Engineer: The target is Vts1p from Saccharomyces cerevisiae: GSNVFNNTITHPNAGPTSATSTSTSSNGNTPLSSNSSMNPKSLTDPKLLKNIPMWLKSLRLHKYSDALSGTPWIELIYLDDETLEKKGVLALGARRKLLKAFGIVIDYKERDLIDRSAY

The starting binder is a nanobody: QVQLVESGGGSVQAGGSLRLSCAASGKTDSIMVFGWFRQAPGKEREGVAALRAIVDRTYYADSVKGRFTVSLDNAKNTVYLQMNSLKPEDTALYYCAATTRQLKYPLEPGGYAYWGQGTQVTVSA

Predicted starting complex, target first:
């Protein structure tokens, strides 16, 4: 199984953040601070939502494209941890990253912030 | 398997506050949604508040919006329901619920797989 969490801020330090060595981390931002590819605008780009292999590549998860790309985005975002594991996403870290990204897309969809061209 | 134990219920005068707690144990890593539900005598169970565990997204029934707040402490695997400005019509048995499935409608009870035994809240006029 994977951990249930609301703040996935893992703490390897991106610094206080912002002081100096920038390793793609952003300065003092959101609960998504551990991975900038998790920004909501990128995750809800219609071109990516309509092309799941590219959506996964933007997250560095494209090795799971064969397992996941047969599911349209509007169904994919509601998969749970157990289903992801059964489909072959065996690494816990990968499943947690996917579930967080799905949650962000769900939030935007519920707020009607996803461009109609994604549908 | 997930077990849920509620606590914090009791009797309070109208206008008062209570905080309910729901401690989750077992395979809690897989929980996607927590919900608080309530059932008054002779009524159907209804959704009160819910929370998606991975993102900070909360949902409230119209009847409690602005008065109740749901929150999650991940370190303790405990969900809270802060209930302020309580009214006699809030009197009910309150249940914590959880599921490992993403739900389209978190305030609907039909998608929840795990339920606590309930804690009674009584609000006198």
């Amino acid at each position: 199984g994977s951990n249930v969490f609301n703040n996935t801020i893992t703490h390897p330090n991106a610094g206080p953040t912002s002081a100096t060595s920038t390793s793609t981390s952003s300065n003092g931002n959101t609960p998504l601070s551990s991975n900038s590819s998790m920004n909501p605008k990128s995750l809800t780009d219609p071109k990516l939502l309509k092309n799941i292999p590219m959506w996964l590549k933007s997250l560095r998860l494209h090795k799971y494209s064969d397992a996941l790309s047969g599911t349209p985005w509007i169904e994919l975002i509601y998969l749970d941890d157990e289903t992801l594991e059964k489909k072959g996403v065996l690494a816990l870290g990968a499943r947690r990253k996917l579930l967080k990204a799905f949650g962000i897309v769900i939030d935007y969809k519920e707020r009607d912030l996803i461009d109609r061209s994604a549908y | 398997q997930v077990q849920l134990v509620e606590s914090g219920g009791g009797s309070v005068q109208a206008g008062g506050s209570l905080r309910l707690s729901c401690a989750a144990s077992g395979k809690t890593d897989s929980i996607m949604v927590f919900g608080w539900f309530r059932q008054a005598p002779g009524k159907e169970r209804e959704g009160v508040a819910a929370l998606r565990a991975i993102v900070d997204r909360t949902y409230y029934a119209d009847s409690v919006k602005g008065r109740f707040t749901v929150s999650l402490d991940n370190a303790k695997n405990t969900v809270y329901l802060q209930m302020n400005s309580l009214k006699p019509e809030d009197t009910a048995l309150y249940y914590c619920a959880a599921t490992t499935r993403q739900l389209k409608y978190p305030l609907e009870p039909g998608g929840y797989a795990y339920w606590g035994q309930g804690t009674q809240v009584t609000v006198s006029a």

With each chain numbered sequentially, how does it sit?

Analyst: CDR2 lies along a target helix: binder I54 and V55 touch L99, K100 and G103, R52 and R57 form salt bridges to its acidic residues, and Y59 hydrogen-bonds to E110. Binder D29 and N74 meet the target's N-terminal loop, M32 touches target L99, and CDR3's Q102 and K104 rest on target Y78. These structures and all the binding effects, however plausible, are computed rather than measured.

Engineer: Binder R52 pairs with target E110. Up, down, or flat: predicted binding after R52P?

Analyst: Down, sharply, with no reliable pose. Proline cannot make the salt bridge and may also distort CDR2.

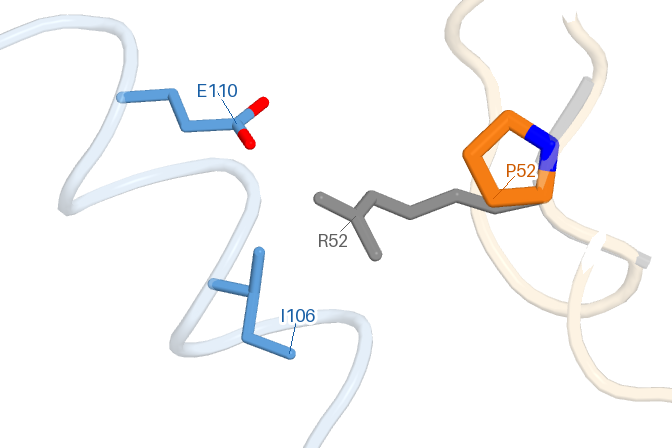
R52P laid onto the earlier pose near target I106 and E110, with the old side chain gray, the new one orange and target residues blue. Only one of the repeated predictions is pictured each time, with dashes for its possible hydrogen bonds; a bond that most other predictions lack is treated as absent in the text.

Engineer: Binder D56 has no steady contact, while R57 pairs with target D107 and E110, close to the like-charged R111. Tighter or looser after D56I with R57Y?

Analyst: Much looser, by prediction, and the model cannot place this mutant confidently. Losing both salt bridges is a plausible cause, though D56I could contribute.

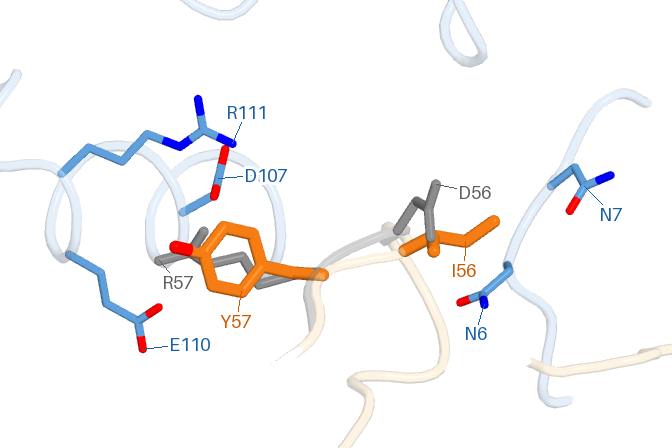
R57Y and D56I laid onto the earlier pose, with target N6, N7, D107, E110 and R111.

Engineer: Binder R52 has its bridge to target E110, and R101 in CDR3 grazes target D80. What's R52Y with R101K likely to do to binding?

Analyst: Likely diminish it greatly; again no dependable pose is predicted. Lysine keeps the charge at 101, so I suspect the uncharged tyrosine at 52.

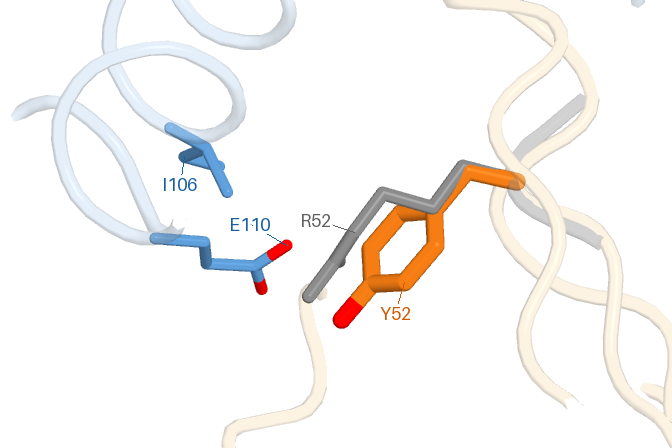
R52Y laid onto the earlier pose beside target I106 and E110.

Engineer: Binder A53 brushes target F5, and Q102 rests on target Y78. Up, down, or flat after A53V with Q102H?

Analyst: Up, in the prediction, so this becomes the working design. H102 hydrogen-bonds to the backbone of target L99 and G103 and packs against G103 and I106. The pose shifts, binder R57 loses target E110, and V53 has no steady contact. Histidine's polar ring may anchor CDR3 to the helix, but neither mutation is tested alone.

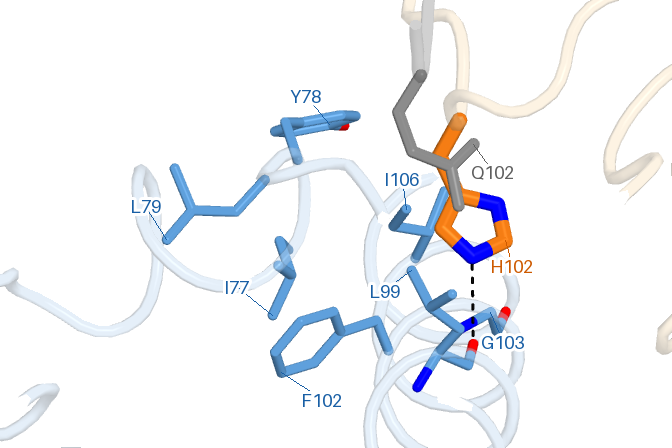
Q102H among target I77, Y78, L99, F102, G103 and I106.

Engineer: Binder R57 still pairs with target D107, and H102 has those backbone bonds. Tighter or looser after R57N with H102L?

Analyst: Far looser, as modelled. In a shifted pose, N57 hydrogen-bonds to target D107 and L102 touches target F102 and I106. Asparagine lacks the charge and leucine's side chain cannot hydrogen-bond, so either loss could be responsible.

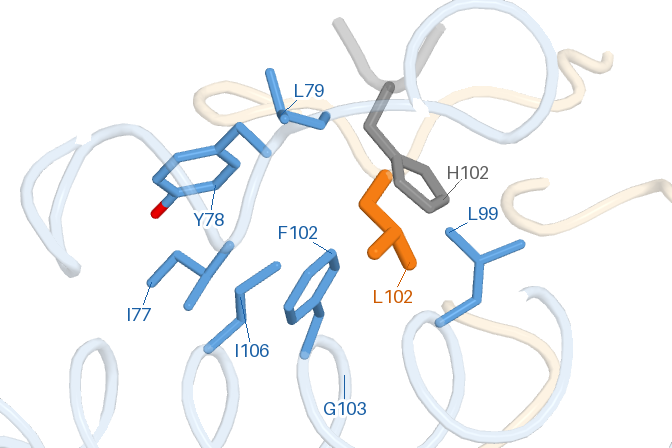
H102L with target I77, Y78, L99, F102, G103 and I106.

Engineer: Binder Y59 lies against target E110 and hydrogen-bonds to it. What's Y59D likely to do to binding?

Analyst: Likely nothing; the prediction is about level, and Y59 stays. D59 has no steady contact, but the pose moves and binder R57 regains target E110, which may compensate.

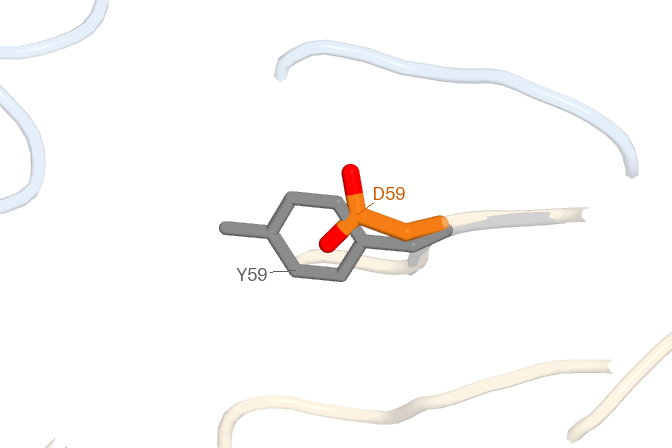
Y59D with the old binder laid onto the new pose and no target residue close enough to draw.

Engineer: Binder R52 still pairs with target E110, and T100 in CDR3 skims target D80. Up, down, or flat after R52T with T100A?

Analyst: Predicted down. Neither new residue holds a contact, and as the pose shifts, binder Y59 also loses its hydrogen bond to target E110. Every mutant lacking R52 has fallen, which suggests its long, positive side chain matters.

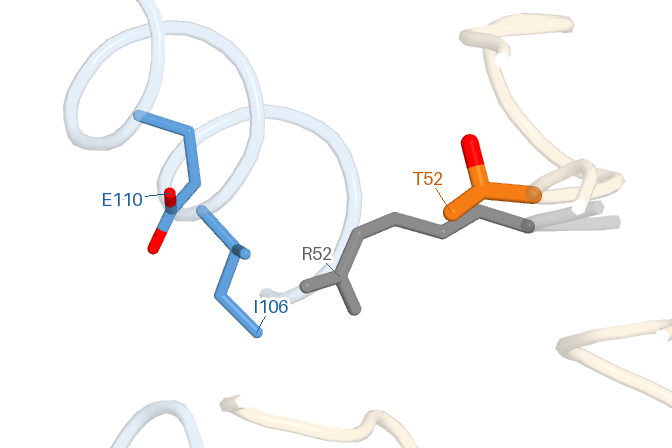
R52T near target I106 and E110.

Engineer: Binder Y105 in CDR3 has no steady target contact. Tighter or looser after Y105R?

Analyst: Tighter, the model predicts, and R105 joins the working design. The pose shifts, but arginine makes no steady contact either, so the contacts don't explain the gain.

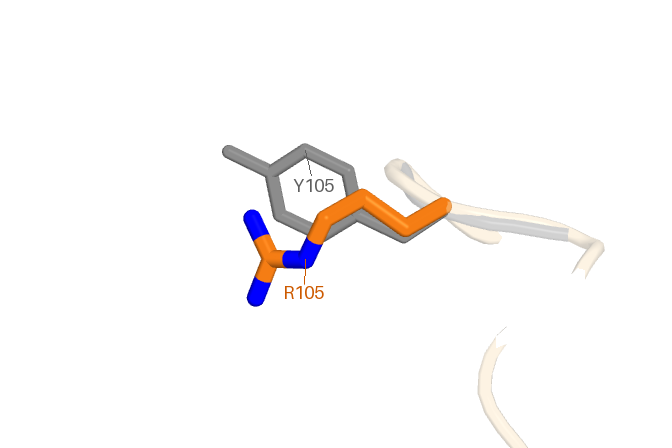
Y105R with the old binder laid onto the new pose and no target residue within drawing range.

Engineer: Neither binder F34 in CDR1 nor D56 steadily touches the target. What's F34M with D56G likely to do to binding?

Analyst: Likely nothing, by prediction, and neither is kept. Flexible, hydrophobic M34 reaches target F5 in a shifted pose, while G56 has no steady partner. The new contact brings no net gain.

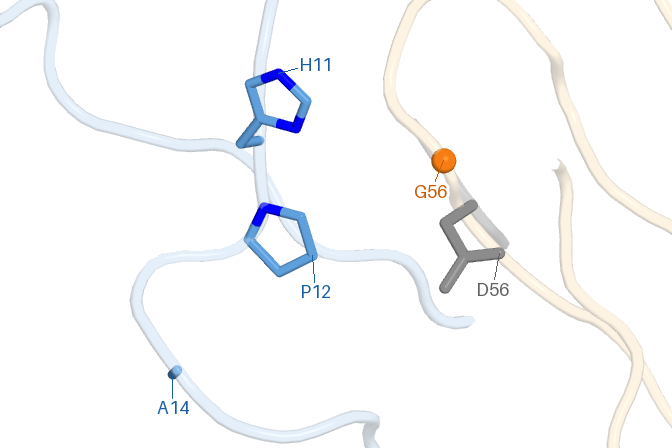
D56G with target H11, P12 and A14.

Engineer: Take binder F34 again, with no steady contact. Up, down, or flat after F34M alone?

Analyst: Down, as computed. M34 packs against target F5, but the pose moves and binder R57 trades target D107 for E110, drawing away from R111. That rearrangement may cost more than the packing earns. D56G apparently offsets the penalty in the previous mutant.

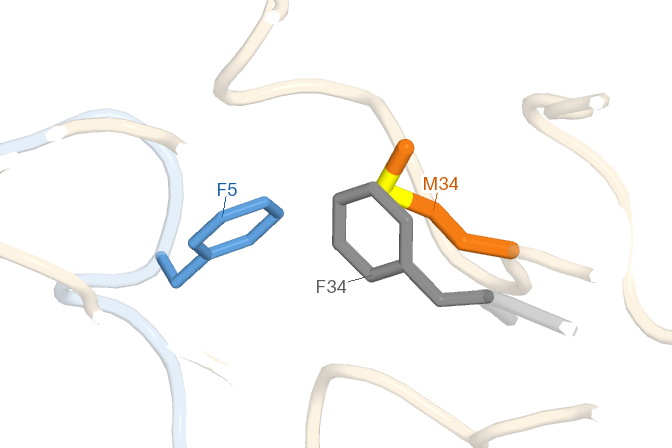
F34M beside target F5.

Engineer: Binder T99 in CDR3, like F34, has no steady partner. Tighter or looser after F34M with T99S?

Analyst: Predicted looser. M34 only grazes target F5, and S99 holds no contact. With the pose shifted, binder R57 gains target E110 and R101 meets target D80, yet serine evidently fails to rescue the methionine.

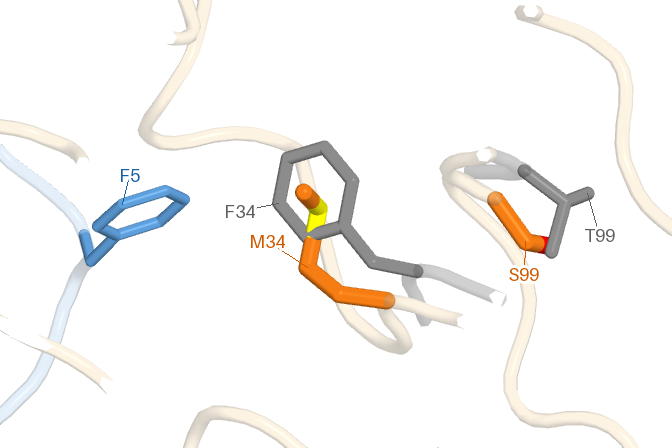
F34M and T99S, with target F5.

Engineer: Binder F34 still has no steady contact, and Y59 still touches and hydrogen-bonds to target E110. What's F34M with Y59K likely to do to binding?

Analyst: Likely enhance it greatly, says the prediction, and both enter the working design. M34 packs against target F5, while K59 has no steady contact. The pose shifts to engage more of the target's N-terminal loop: binder T28 meets V4, and binder D29 and V53 gain backbone hydrogen bonds to N7 and T8 respectively. Since F34M alone does worse, Y59K makes the difference here, perhaps by allowing that repositioning. Whether it helps without M34 is untested.

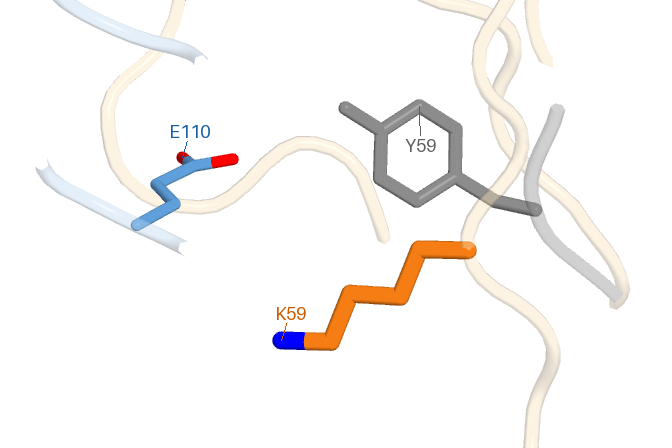
Y59K near target E110.

Engineer: Binder V55 now sits against target I104 and D107, and R101 against target D80. Up, down, or flat after V55A with R101F?

Analyst: Steeply down, in the model. A55 touches target G103 instead, and F101 hardly reaches target D80. The shifted binder gains contacts with target L99, E110 and R111, but loses the hydrogen bonds to target N7 and T8 and a salt bridge between binder D29 and target R96. Alanine may be too small to hold the pose, or phenylalanine may suit the acidic neighbour poorly.

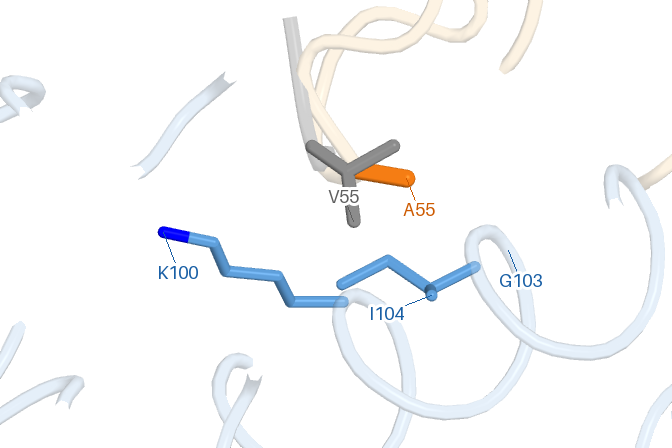
V55A with the old binder laid onto the new pose, near target K100, G103 and I104.

Engineer: Binder L103 in CDR3 lightly touches target Y78 and E110. Tighter or looser after L103I?

Analyst: Neither, really, by prediction, so L103 stays. I103 still brushes target Y78, and binder R57 loses its packing against target D107. A marginal contact seems to tolerate this similar hydrophobic side chain.

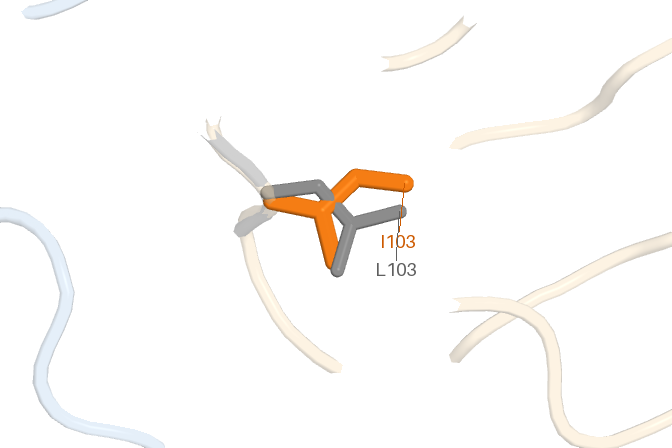
L103I, with no target residue near enough to draw.

Engineer: Back to binder V55, against target I104 and D107. What's V55H likely to do to binding?

Analyst: Likely diminish it greatly, the model suggests. H55 keeps both neighbours and hydrogen-bonds to the backbone of target G103, and binder I31 gains target F5. But binder R52 and R57 lose their packing on target I106 and D107, and V53 loses its bond to target T8. The larger ring probably pushes the rest of CDR2 out of place.

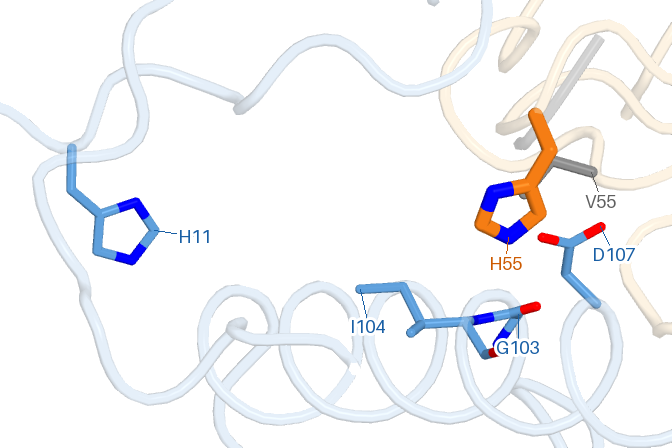
V55H with target H11, G103, I104 and D107.

Engineer: Binder I31 in CDR1 has a backbone hydrogen bond to target N7, and M34 lies against target F5. Up, down, or flat after I31V with M34Y?

Analyst: Predicted flat, so neither is kept. Both new residues lack steady contacts, and the pose shift also parts binder T28, D29 and V53 from target V4, N7 and T8. The contacts don't explain why so much loss costs so little.

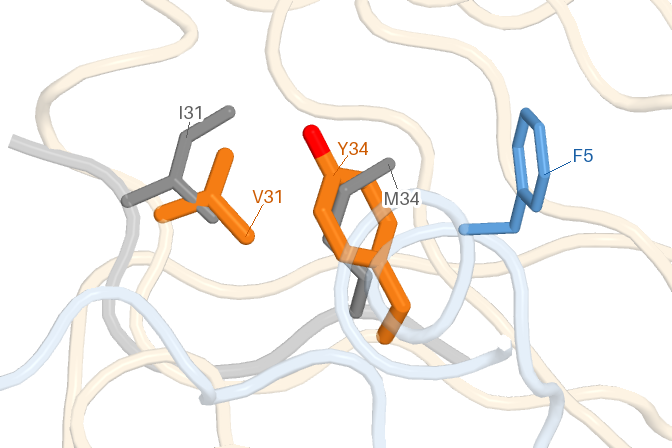
I31V and M34Y, with target F5.

Engineer: Which design is best overall?

Analyst: The one carrying F34M, A53V, Y59K, Q102H and Y105R, with a confidently modelled interface and far better predicted binding than the start: QVQLVESGGGSVQAGGSLRLSCAASGKTDSIMVMGWFRQAPGKEREGVAALRVIVDRTKYADSVKGRFTVSLDNAKNTVYLQMNSLKPEDTALYYCAATTRHLKRPLEPGGYAYWGQGTQVTVSA

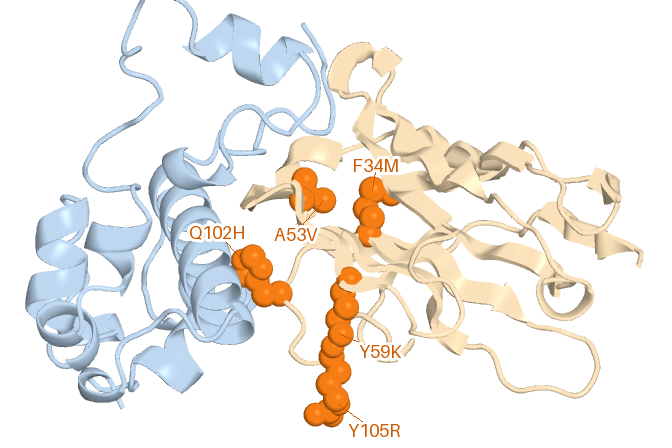
The whole final complex, with the target pale blue, the binder pale orange and side chains that differ from the start as orange spheres.

Engineer: What does this target want from a binder?

Analyst: Along its helix, the predictions favor arginines at binder 52 and 57, facing target E110 and D107, and a compact valine at 55 against target I104. They favor histidine at binder 102, bonding to the backbone of target L99 and G103, though that evidence comes from paired mutations.

At the target's N-terminal loop, the best design surrounds F5 with hydrophobic binder M34, V53, L72 and V79, and makes backbone hydrogen bonds through D29, I31, V53 and I54. Some of those contacts appear dispensable. Lysine at binder 59 alongside M34, and arginine at 105, are also favored despite lacking steady contacts.

The predictions argue against removing the CDR2 arginines, putting a bulky ring such as histidine at 55, or introducing M34 by itself. They also caution against judging a mutation by its own new contact, because its neighbours may lose more than it gains.